The binder covers a largely nonpolar surface of the circadian clock protein KaiB from Selenomonadales, formed by helices, loops and a strand, with basic side chains among the aromatic and aliphatic ones. All structures and outcomes here are computed, with effects on binding predicted from modelled interfaces rather than measured.

Target sequence: MDELANVDYDYDQAATDPVNKYVLQLYIAGSTPRSQRAVINVQKICRESLTNFYELQVIDIFQQPFLAKAEQIFAVPTLIKKLPIPKRLFIGDMSDTETILASLE

Starting design, a helical minibinder of 87 residues: SKLKLKERMYEIMLRILFNFQESGDLDDSPEGLKKAKELFDVLSDVIDKGLKKNAEKALKFVESLQSMTLEEVLKEAEAMKKELDKQ

Backbone model:
């Protein structure tokens, strides 16, 4: 019995293990049309392609201005994939979902 | 409080910046994003330094920018930054 296989989480546990979870933040500017399209598009990507292995936080920068400063958010909508590494950043309404999905890896 | 005033000024800054993006005055081109970052940086600096010197004057300055064009905002923000740097 190989106990290192359980620690590695490569096959049988990778799909259900929190360490393989996508961590995403979507910064928006209130309820503008671009922001609403971005939310819809990112939620679609998460539901259809990432299933239950993601955390998505939608952040309205007008309600958290200090966070926008700290994260240097100077364009909206902005999607940030924090995990898995490497960090990826996408700007716009996320309408090219296939290109974004290919880049999330 | 002084923290709430700083938060309000950052909110106004973000509304100025992102209204220009919604209008198309700042687009998603490399040049547009560079200008958006420039505006973000100069306004952040003005707010931080202005708050230390005179919070009410800083707020009135930032509020006055809301009615200006992009070119006017960049000019006024840079001029204010230079003034604050001399003091």
């Amino acid at each position: 019995m190989d106990e290192l296989a359980n620690v590695d989480y490569d096959y049988d546990q990778a799909a259900t293990d929190p360490v393989n979870k996508y961590v995403l933040q979507l910064y928006i500017a209130g309820s503008t049309p671009r922001s609403q399209r971005a939310v819809i598009n990112v939620q679609k990507i998460c539901r259809e392609s990432l299933t239950n292995f993601y955390e998505l936080q939608v952040i309205d920068i007008f309600q958290q201005p200090f966070l926008a400063k700290a994260e240097q958010i100077f364009a909206v909508p902005t999607l940030i994939k924090k995990l898995p590494i490497p960090k990826r950043l996408f700007i716009g309404d996320m309408s090219d979902t296939e290109t974004i999905l290919a880049s999330l890896e | 409080s002084k923290l709430k005033l700083k938060e309000r000024m950052y909110e106004i800054m973000l509304r100025i910046l992102f209204n220009f993006q919604e209008s198309g005055d700042l687009d998603d081109s490399p040049e547009g994003l560079k200008k958006a970052k420039e505006l973000f940086d100069v306004l952040s600096d003005v707010i931080d330094k202005g708050l230390k010197k005179n919070a009410e004057k800083a707020l009135k300055f930032v509020e006055s920018l809301q009615s200006m064009t992009l070119e006017e905002v960049l000019k006024e923000a840079e001029a204010m930054k230079k003034e604050l740097d001399k003091q």

Helix 1 of the binder runs along target F66, P65 and F62 toward V76, helix 2 lies against target K69 and F74, and the loop between them reaches target R34. Each step mutates the incumbent, the best design so far, and is compared with it.

Step 1 tests M80K in helix 4, where the methionine has no steady target contact. Predicted binding is essentially unchanged, and the starting design stays. The lysine makes no steady contact either, which probably explains the indifference.

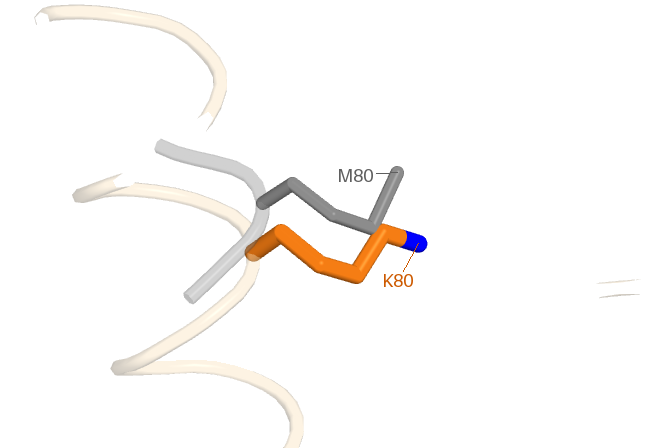
M80K, with no target residue near enough to draw; close-ups show old side chains in gray, new ones in orange and target residues in blue. Only one of the repeated predictions is pictured each time, with dashes for its possible hydrogen bonds; the text follows the consensus of the predictions, so the two can differ.

In step 2, F40L replaces a helix 2 ring that lies against target K69, Q72, I73 and F74. The mutation is predicted to weaken binding. Leucine keeps only Q72 and F74, and losses elsewhere include the salt bridge from binder D48 to target K69. The larger ring seems to seat this helix.

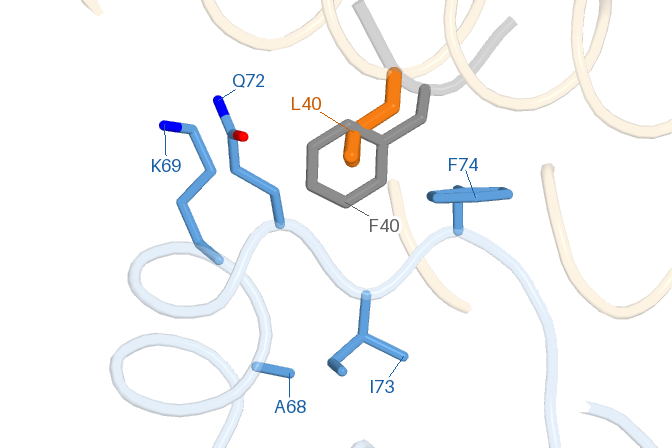
F40L beside target A68, K69, Q72, I73 and F74.

Step 3 combines L14A+A36N+D48A. In helix 1, L14 nestles among target I61, F62, P65 and A68; in helix 2, A36 grazes target F74 and D48 pairs with target K69. The combination is expected to hurt. N36 gains packing on F74, but A14 reaches only F62 and the salt bridge disappears. Either truncation could be responsible.

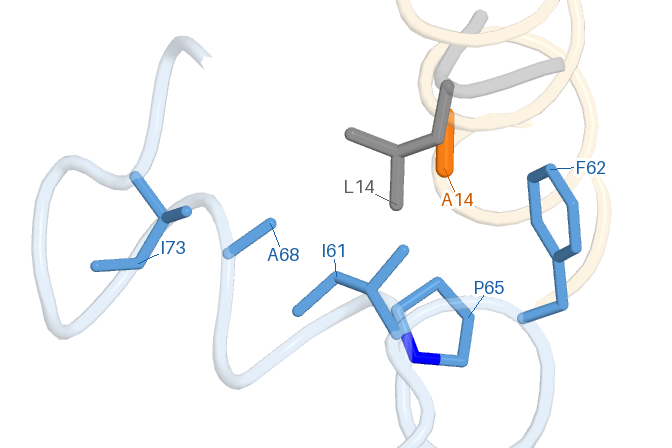
L14A with target I61, F62, P65, A68 and I73.

Step 4, E7F+L14D+L17I, alters the same leucine and two other helix 1 residues: E7, resting on target P65 and F66, and L17, on target F74. This variant is expected to be a much weaker binder. F7 keeps its partners, D14 retains only F62, and I17 scarcely reaches F74. A carboxylate in a nonpolar hollow is a plausible cause, though it is not tested alone.

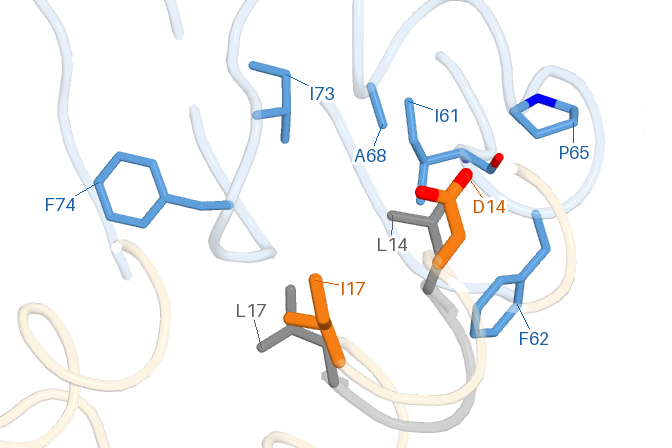
L14D and L17I near target I61, F62, P65, A68, I73 and F74.

Step 5 introduces E11Q+L17F+F18L in helix 1. E11 brushes target F62 and P65, L17 meets target F74, and F18 spans target I61, F62, F74, A75 and V76. Together they are predicted to diminish binding. Q11 hydrogen-bonds to the F62 backbone and F17 stays on F74, but L18 touches only target A29 and F62. Binder Q21 also loses its hydrogen bond to the F74 backbone, so the cost may lie in rearranged packing along that loop.

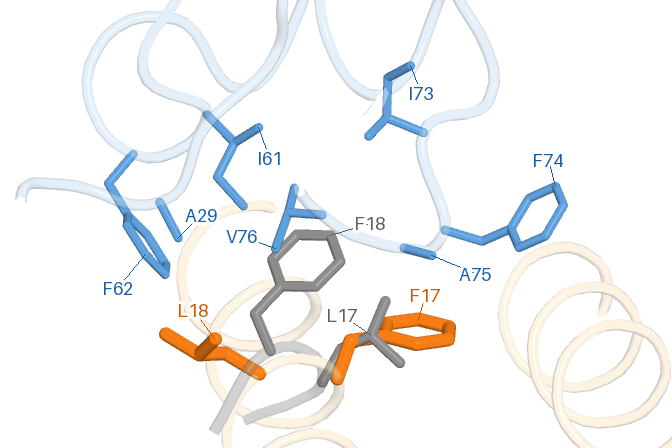
F18L and L17F among target A29, I61, F62 and I73 through V76.

Step 6 makes E7R, reversing a charge that lies over target P65 and F66. This is predicted to stabilize the complex, and the variant becomes the incumbent. Arginine preserves the packing and adds a hydrogen bond to the backbone of target Q63, which its length and donor groups probably permit. Binder F18 also picks up target A29.

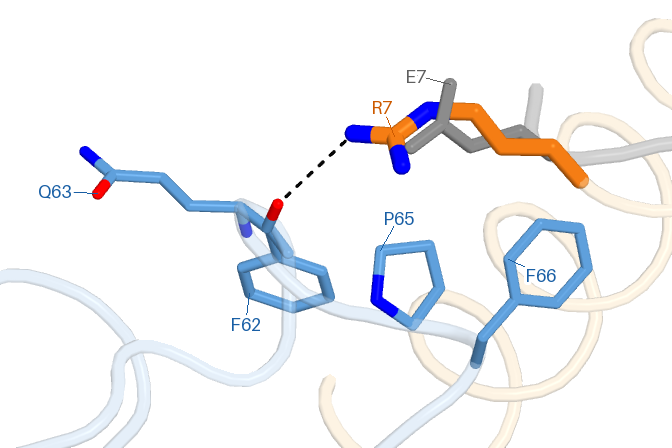
E7R with target F62, Q63, P65 and F66.

In step 7, D48P replaces the salt-bridge partner of target K69. A large loss of binding is predicted. Proline makes no steady contact, and distant interactions go too, including the bond from binder R7 to target Q63. Beyond removing the charge, proline probably distorts helix 2, since it lacks a backbone NH.

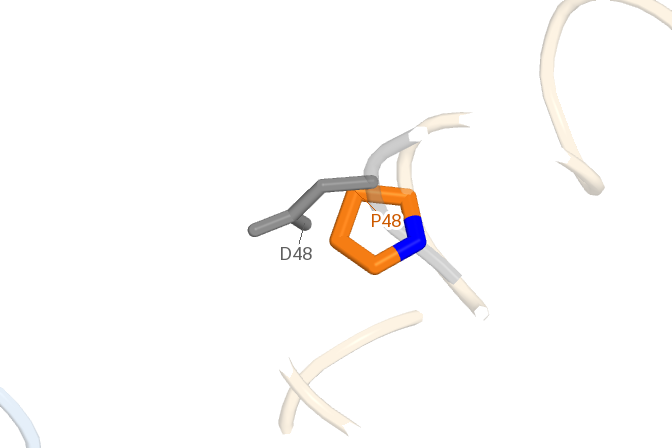
D48P, with the old binder laid onto the new pose and no target residue close enough to draw.

Step 8 applies E11M+Q21L+D48E. Besides the lightly engaged E11 and the bridging D48, it changes Q21 in helix 1, which touches target A75 and hydrogen-bonds to the backbone of target F74 and V76. The set is predicted to destabilize the complex. M11 settles on target P65, but L21 keeps only A75, and E48 misses target K69 despite its charge. The lost polar interactions may outweigh a new hydrogen bond from binder K37 to target Q72.

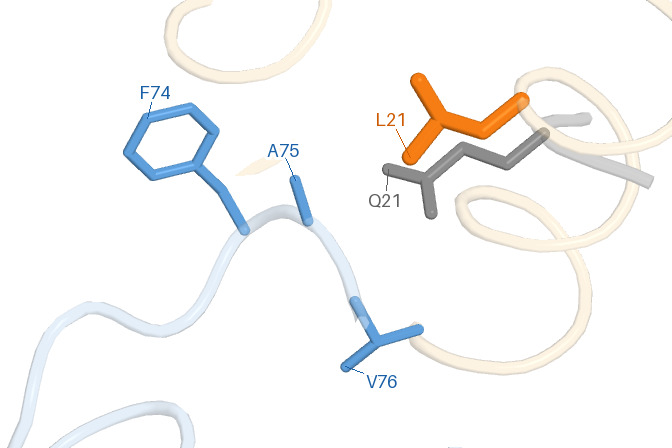
Q21L next to target F74, A75 and V76.

Step 9 tries E11W, enlarging a residue that only skims target F62 and P65. It is expected neither to help nor to hurt, and is not retained. The indole leans on F62 while binder F18 loses target A29, suggesting that this position tolerates bulk without rewarding it.

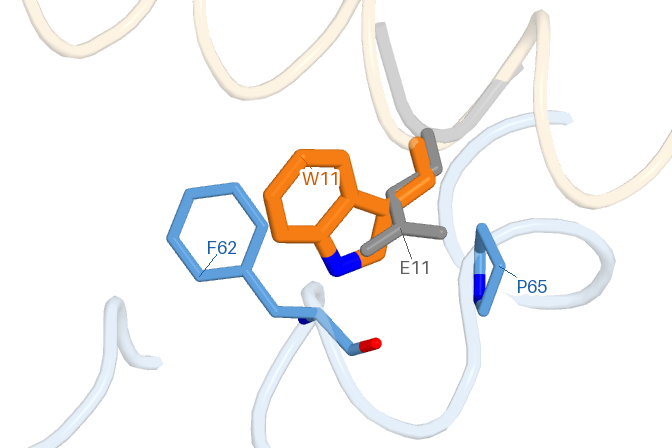
E11W beside target F62 and P65.

Step 10, E11D, shortens the same glutamate beside target F62 and P65. Weaker binding is predicted. Aspartate touches them just as lightly, and binder F18 again loses target A29, so the contacts do not explain the difference from tryptophan. Aspartate's low helix propensity may contribute.

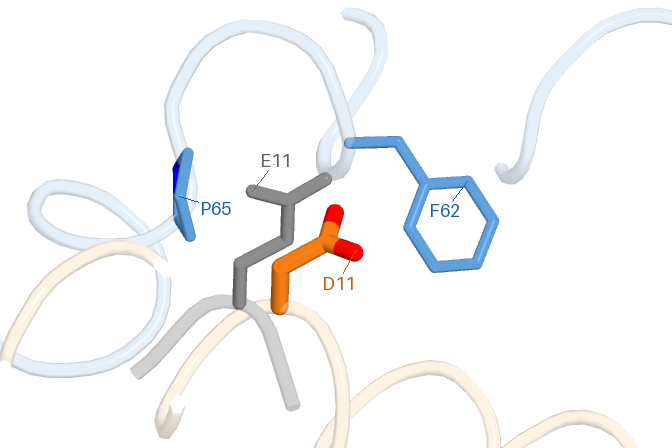
D11 replacing E11 near target F62 and P65.

In step 11, D28E lengthens the loop residue that forms a salt bridge with target R34. The mutation is predicted to strengthen binding and is carried forward with R7. Glutamate keeps the bridge and also packs against target I91, a reach that the extra methylene probably provides.

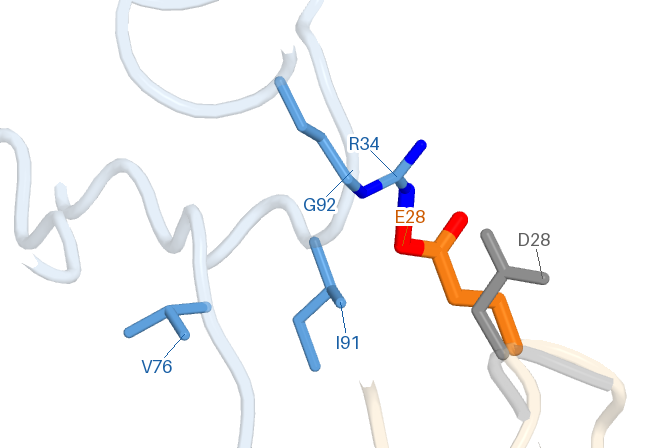
D28E with target R34, V76, I91 and G92.

Step 12 combines E11S+R15K+E28D. In the incumbent, E11 now rests on target P65, R15 on target F62, and E28 on target R34 and I91. The result is expected to be a weaker binder. K15 keeps F62, S11 makes only glancing contact, and D28 holds the bridge but loses I91. This agrees with step 11, although the other mutations may share the cost.

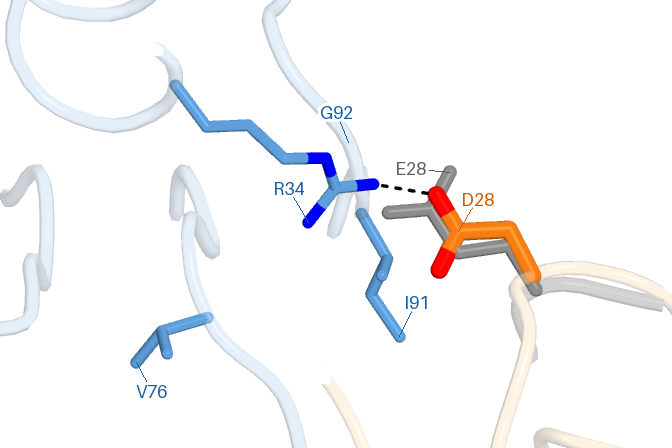
E28D near target R34, V76, I91 and G92.

Step 13 introduces L14N+F18S+S44D. L14 occupies its hollow by target I61, F62, P65 and A68, F18 currently meets target A29, T32, F62 and V76, and S44 in helix 2 touches target K69. Binding is predicted to weaken sharply. The variant cannot be placed reliably on the target, so its contacts are unknown. Making neighboring nonpolar residues polar may remove too much hydrophobic surface.

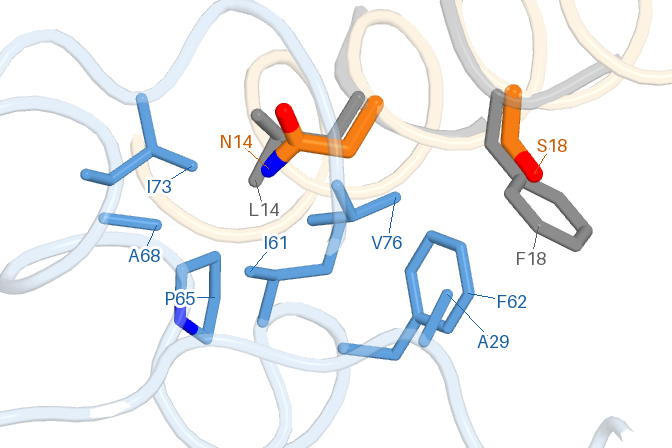
L14N and F18S, laid onto the earlier design's pose, with target A29, I61, F62, P65, A68, I73 and V76.

Step 14, L17W, enlarges a residue that now just brushes target F74. It is expected to hurt considerably. Tryptophan contacts target I61, F74, A75 and V76 and hydrogen-bonds to the F74 backbone, yet binder E11, L14 and F40 lose target P65, A68 and Q72, respectively. The indole may wedge its neighbors away, so added local contact need not improve the overall fit.

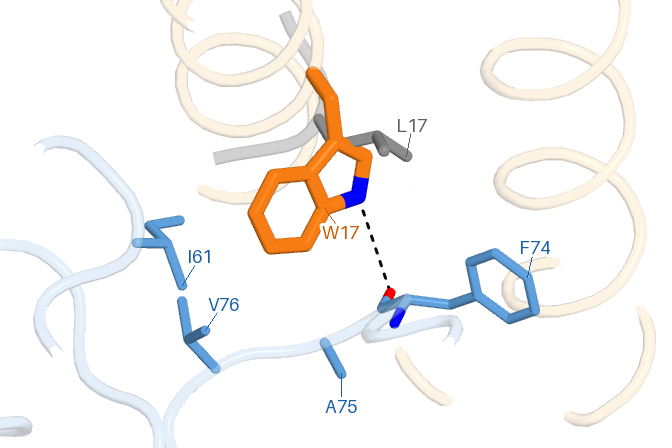
L17W among target I61, F74, A75 and V76.

Step 15 tests Q21L alone, at a glutamine that lies against target A75 and V76 and hydrogen-bonds to the V76 backbone. The mutation is predicted to diminish binding. Leucine keeps only A75 and cannot satisfy a backbone polar group, which likely explains the loss and may account for part of step 8.

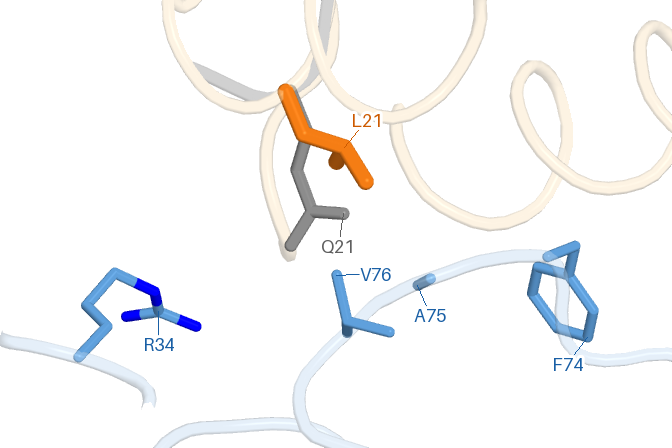
Q21L with target R34, F74, A75 and V76.

Step 16 applies R7L+R15F+Q21I. R7 lies over target P65 and F66, R15 rests on target F62, and R7 and Q21 bond to the backbone of target Q63 and V76, respectively. The trio is predicted to destabilize the complex severely. No trustworthy binding pose emerges. None of the new side chains can hydrogen-bond, a possible cause that cannot be assigned to one position.

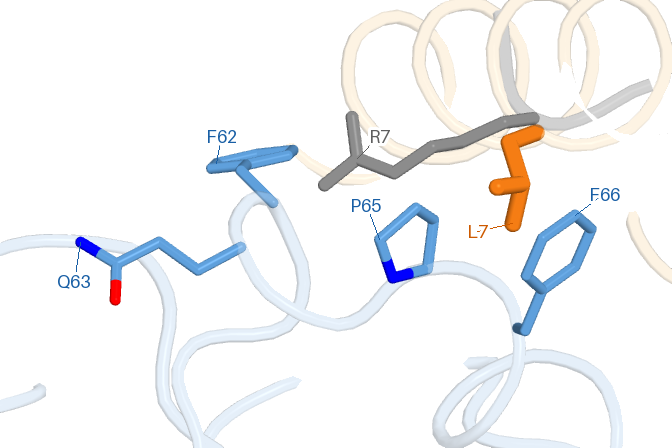
R7L, laid onto the earlier design's pose, near target F62, Q63, P65 and F66.

Step 17 makes K6L+R7E+F18H in helix 1. K6 touches target F66, R7 has its packing and its bond to target Q63, and F18 meets target A29, T32, F62 and V76. The combination is predicted to boost binding and becomes the incumbent. L6 stays on F66, E7 keeps target P65 and F66 without the hydrogen bond, and H18 touches A29 and F62. The contacts do not explain the gain, especially as arginine was preferred in step 6. Leucine may suit the F66 ring better than lysine, but no mutation is isolated.

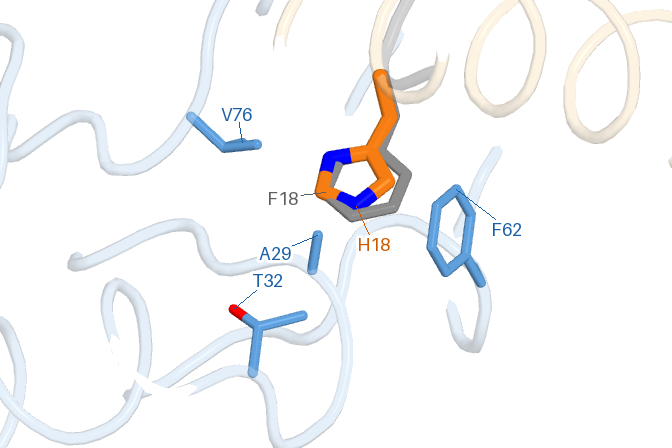
F18H with target A29, T32, F62 and V76.

In step 18, H18T replaces the imidazole lying against target A29 and F62. Predicted binding is about the same, so histidine stays. Threonine keeps F62 and trades A29 for target V76, suggesting that a ring is unnecessary here in this background.

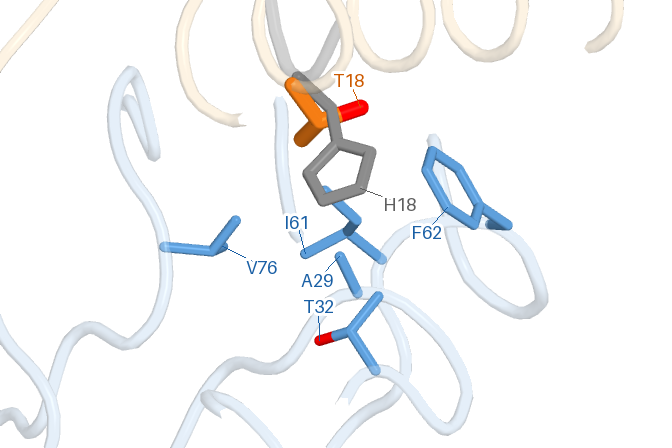
H18T near target A29, T32, I61, F62 and V76.

The best design is that of step 17, which differs from the start by K6L+F18H+D28E. It is expected to be a much stronger binder than the starting design, and its interface is modelled with confidence.

Final sequence: SKLKLLERMYEIMLRILHNFQESGDLDESPEGLKKAKELFDVLSDVIDKGLKKNAEKALKFVESLQSMTLEEVLKEAEAMKKELDKQ

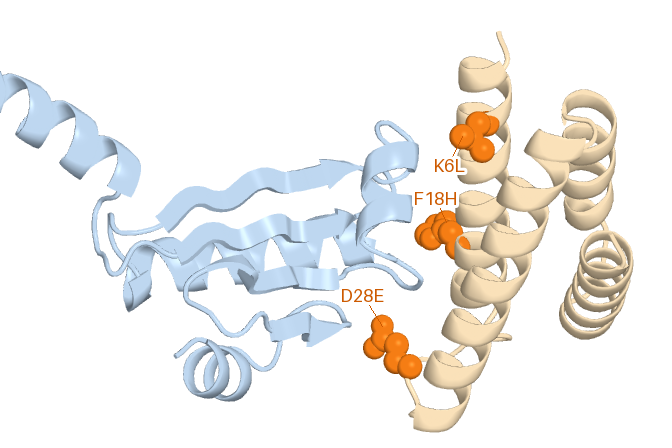
The final complex, with the target in pale blue, the binder in pale orange and side chains that differ from the start as orange spheres.

The predictions favor a nonpolar center held by well-placed polar groups. On the binder, that means phenylalanine at 40 against target K69 and Q72 through F74, and leucine at 14 among target I61, F62, P65 and A68, although 14 is only changed in combinations. Around them, the preferred residues are glutamine at 21 for the target V76 backbone, glutamate at 28 for target R34 and I91, and aspartate at 48 for target K69. Binder L3, L6, E7 and Y10 cover target F66, with arginine at 7 also favored in an earlier background. Position 18 accepts histidine or threonine, and 11 tolerates bulk. The predictions argue against tryptophan at 17, proline at 48, aspartate at 11, a nonpolar residue at 21, leucine at 40 and, less certainly, small or polar residues at 14.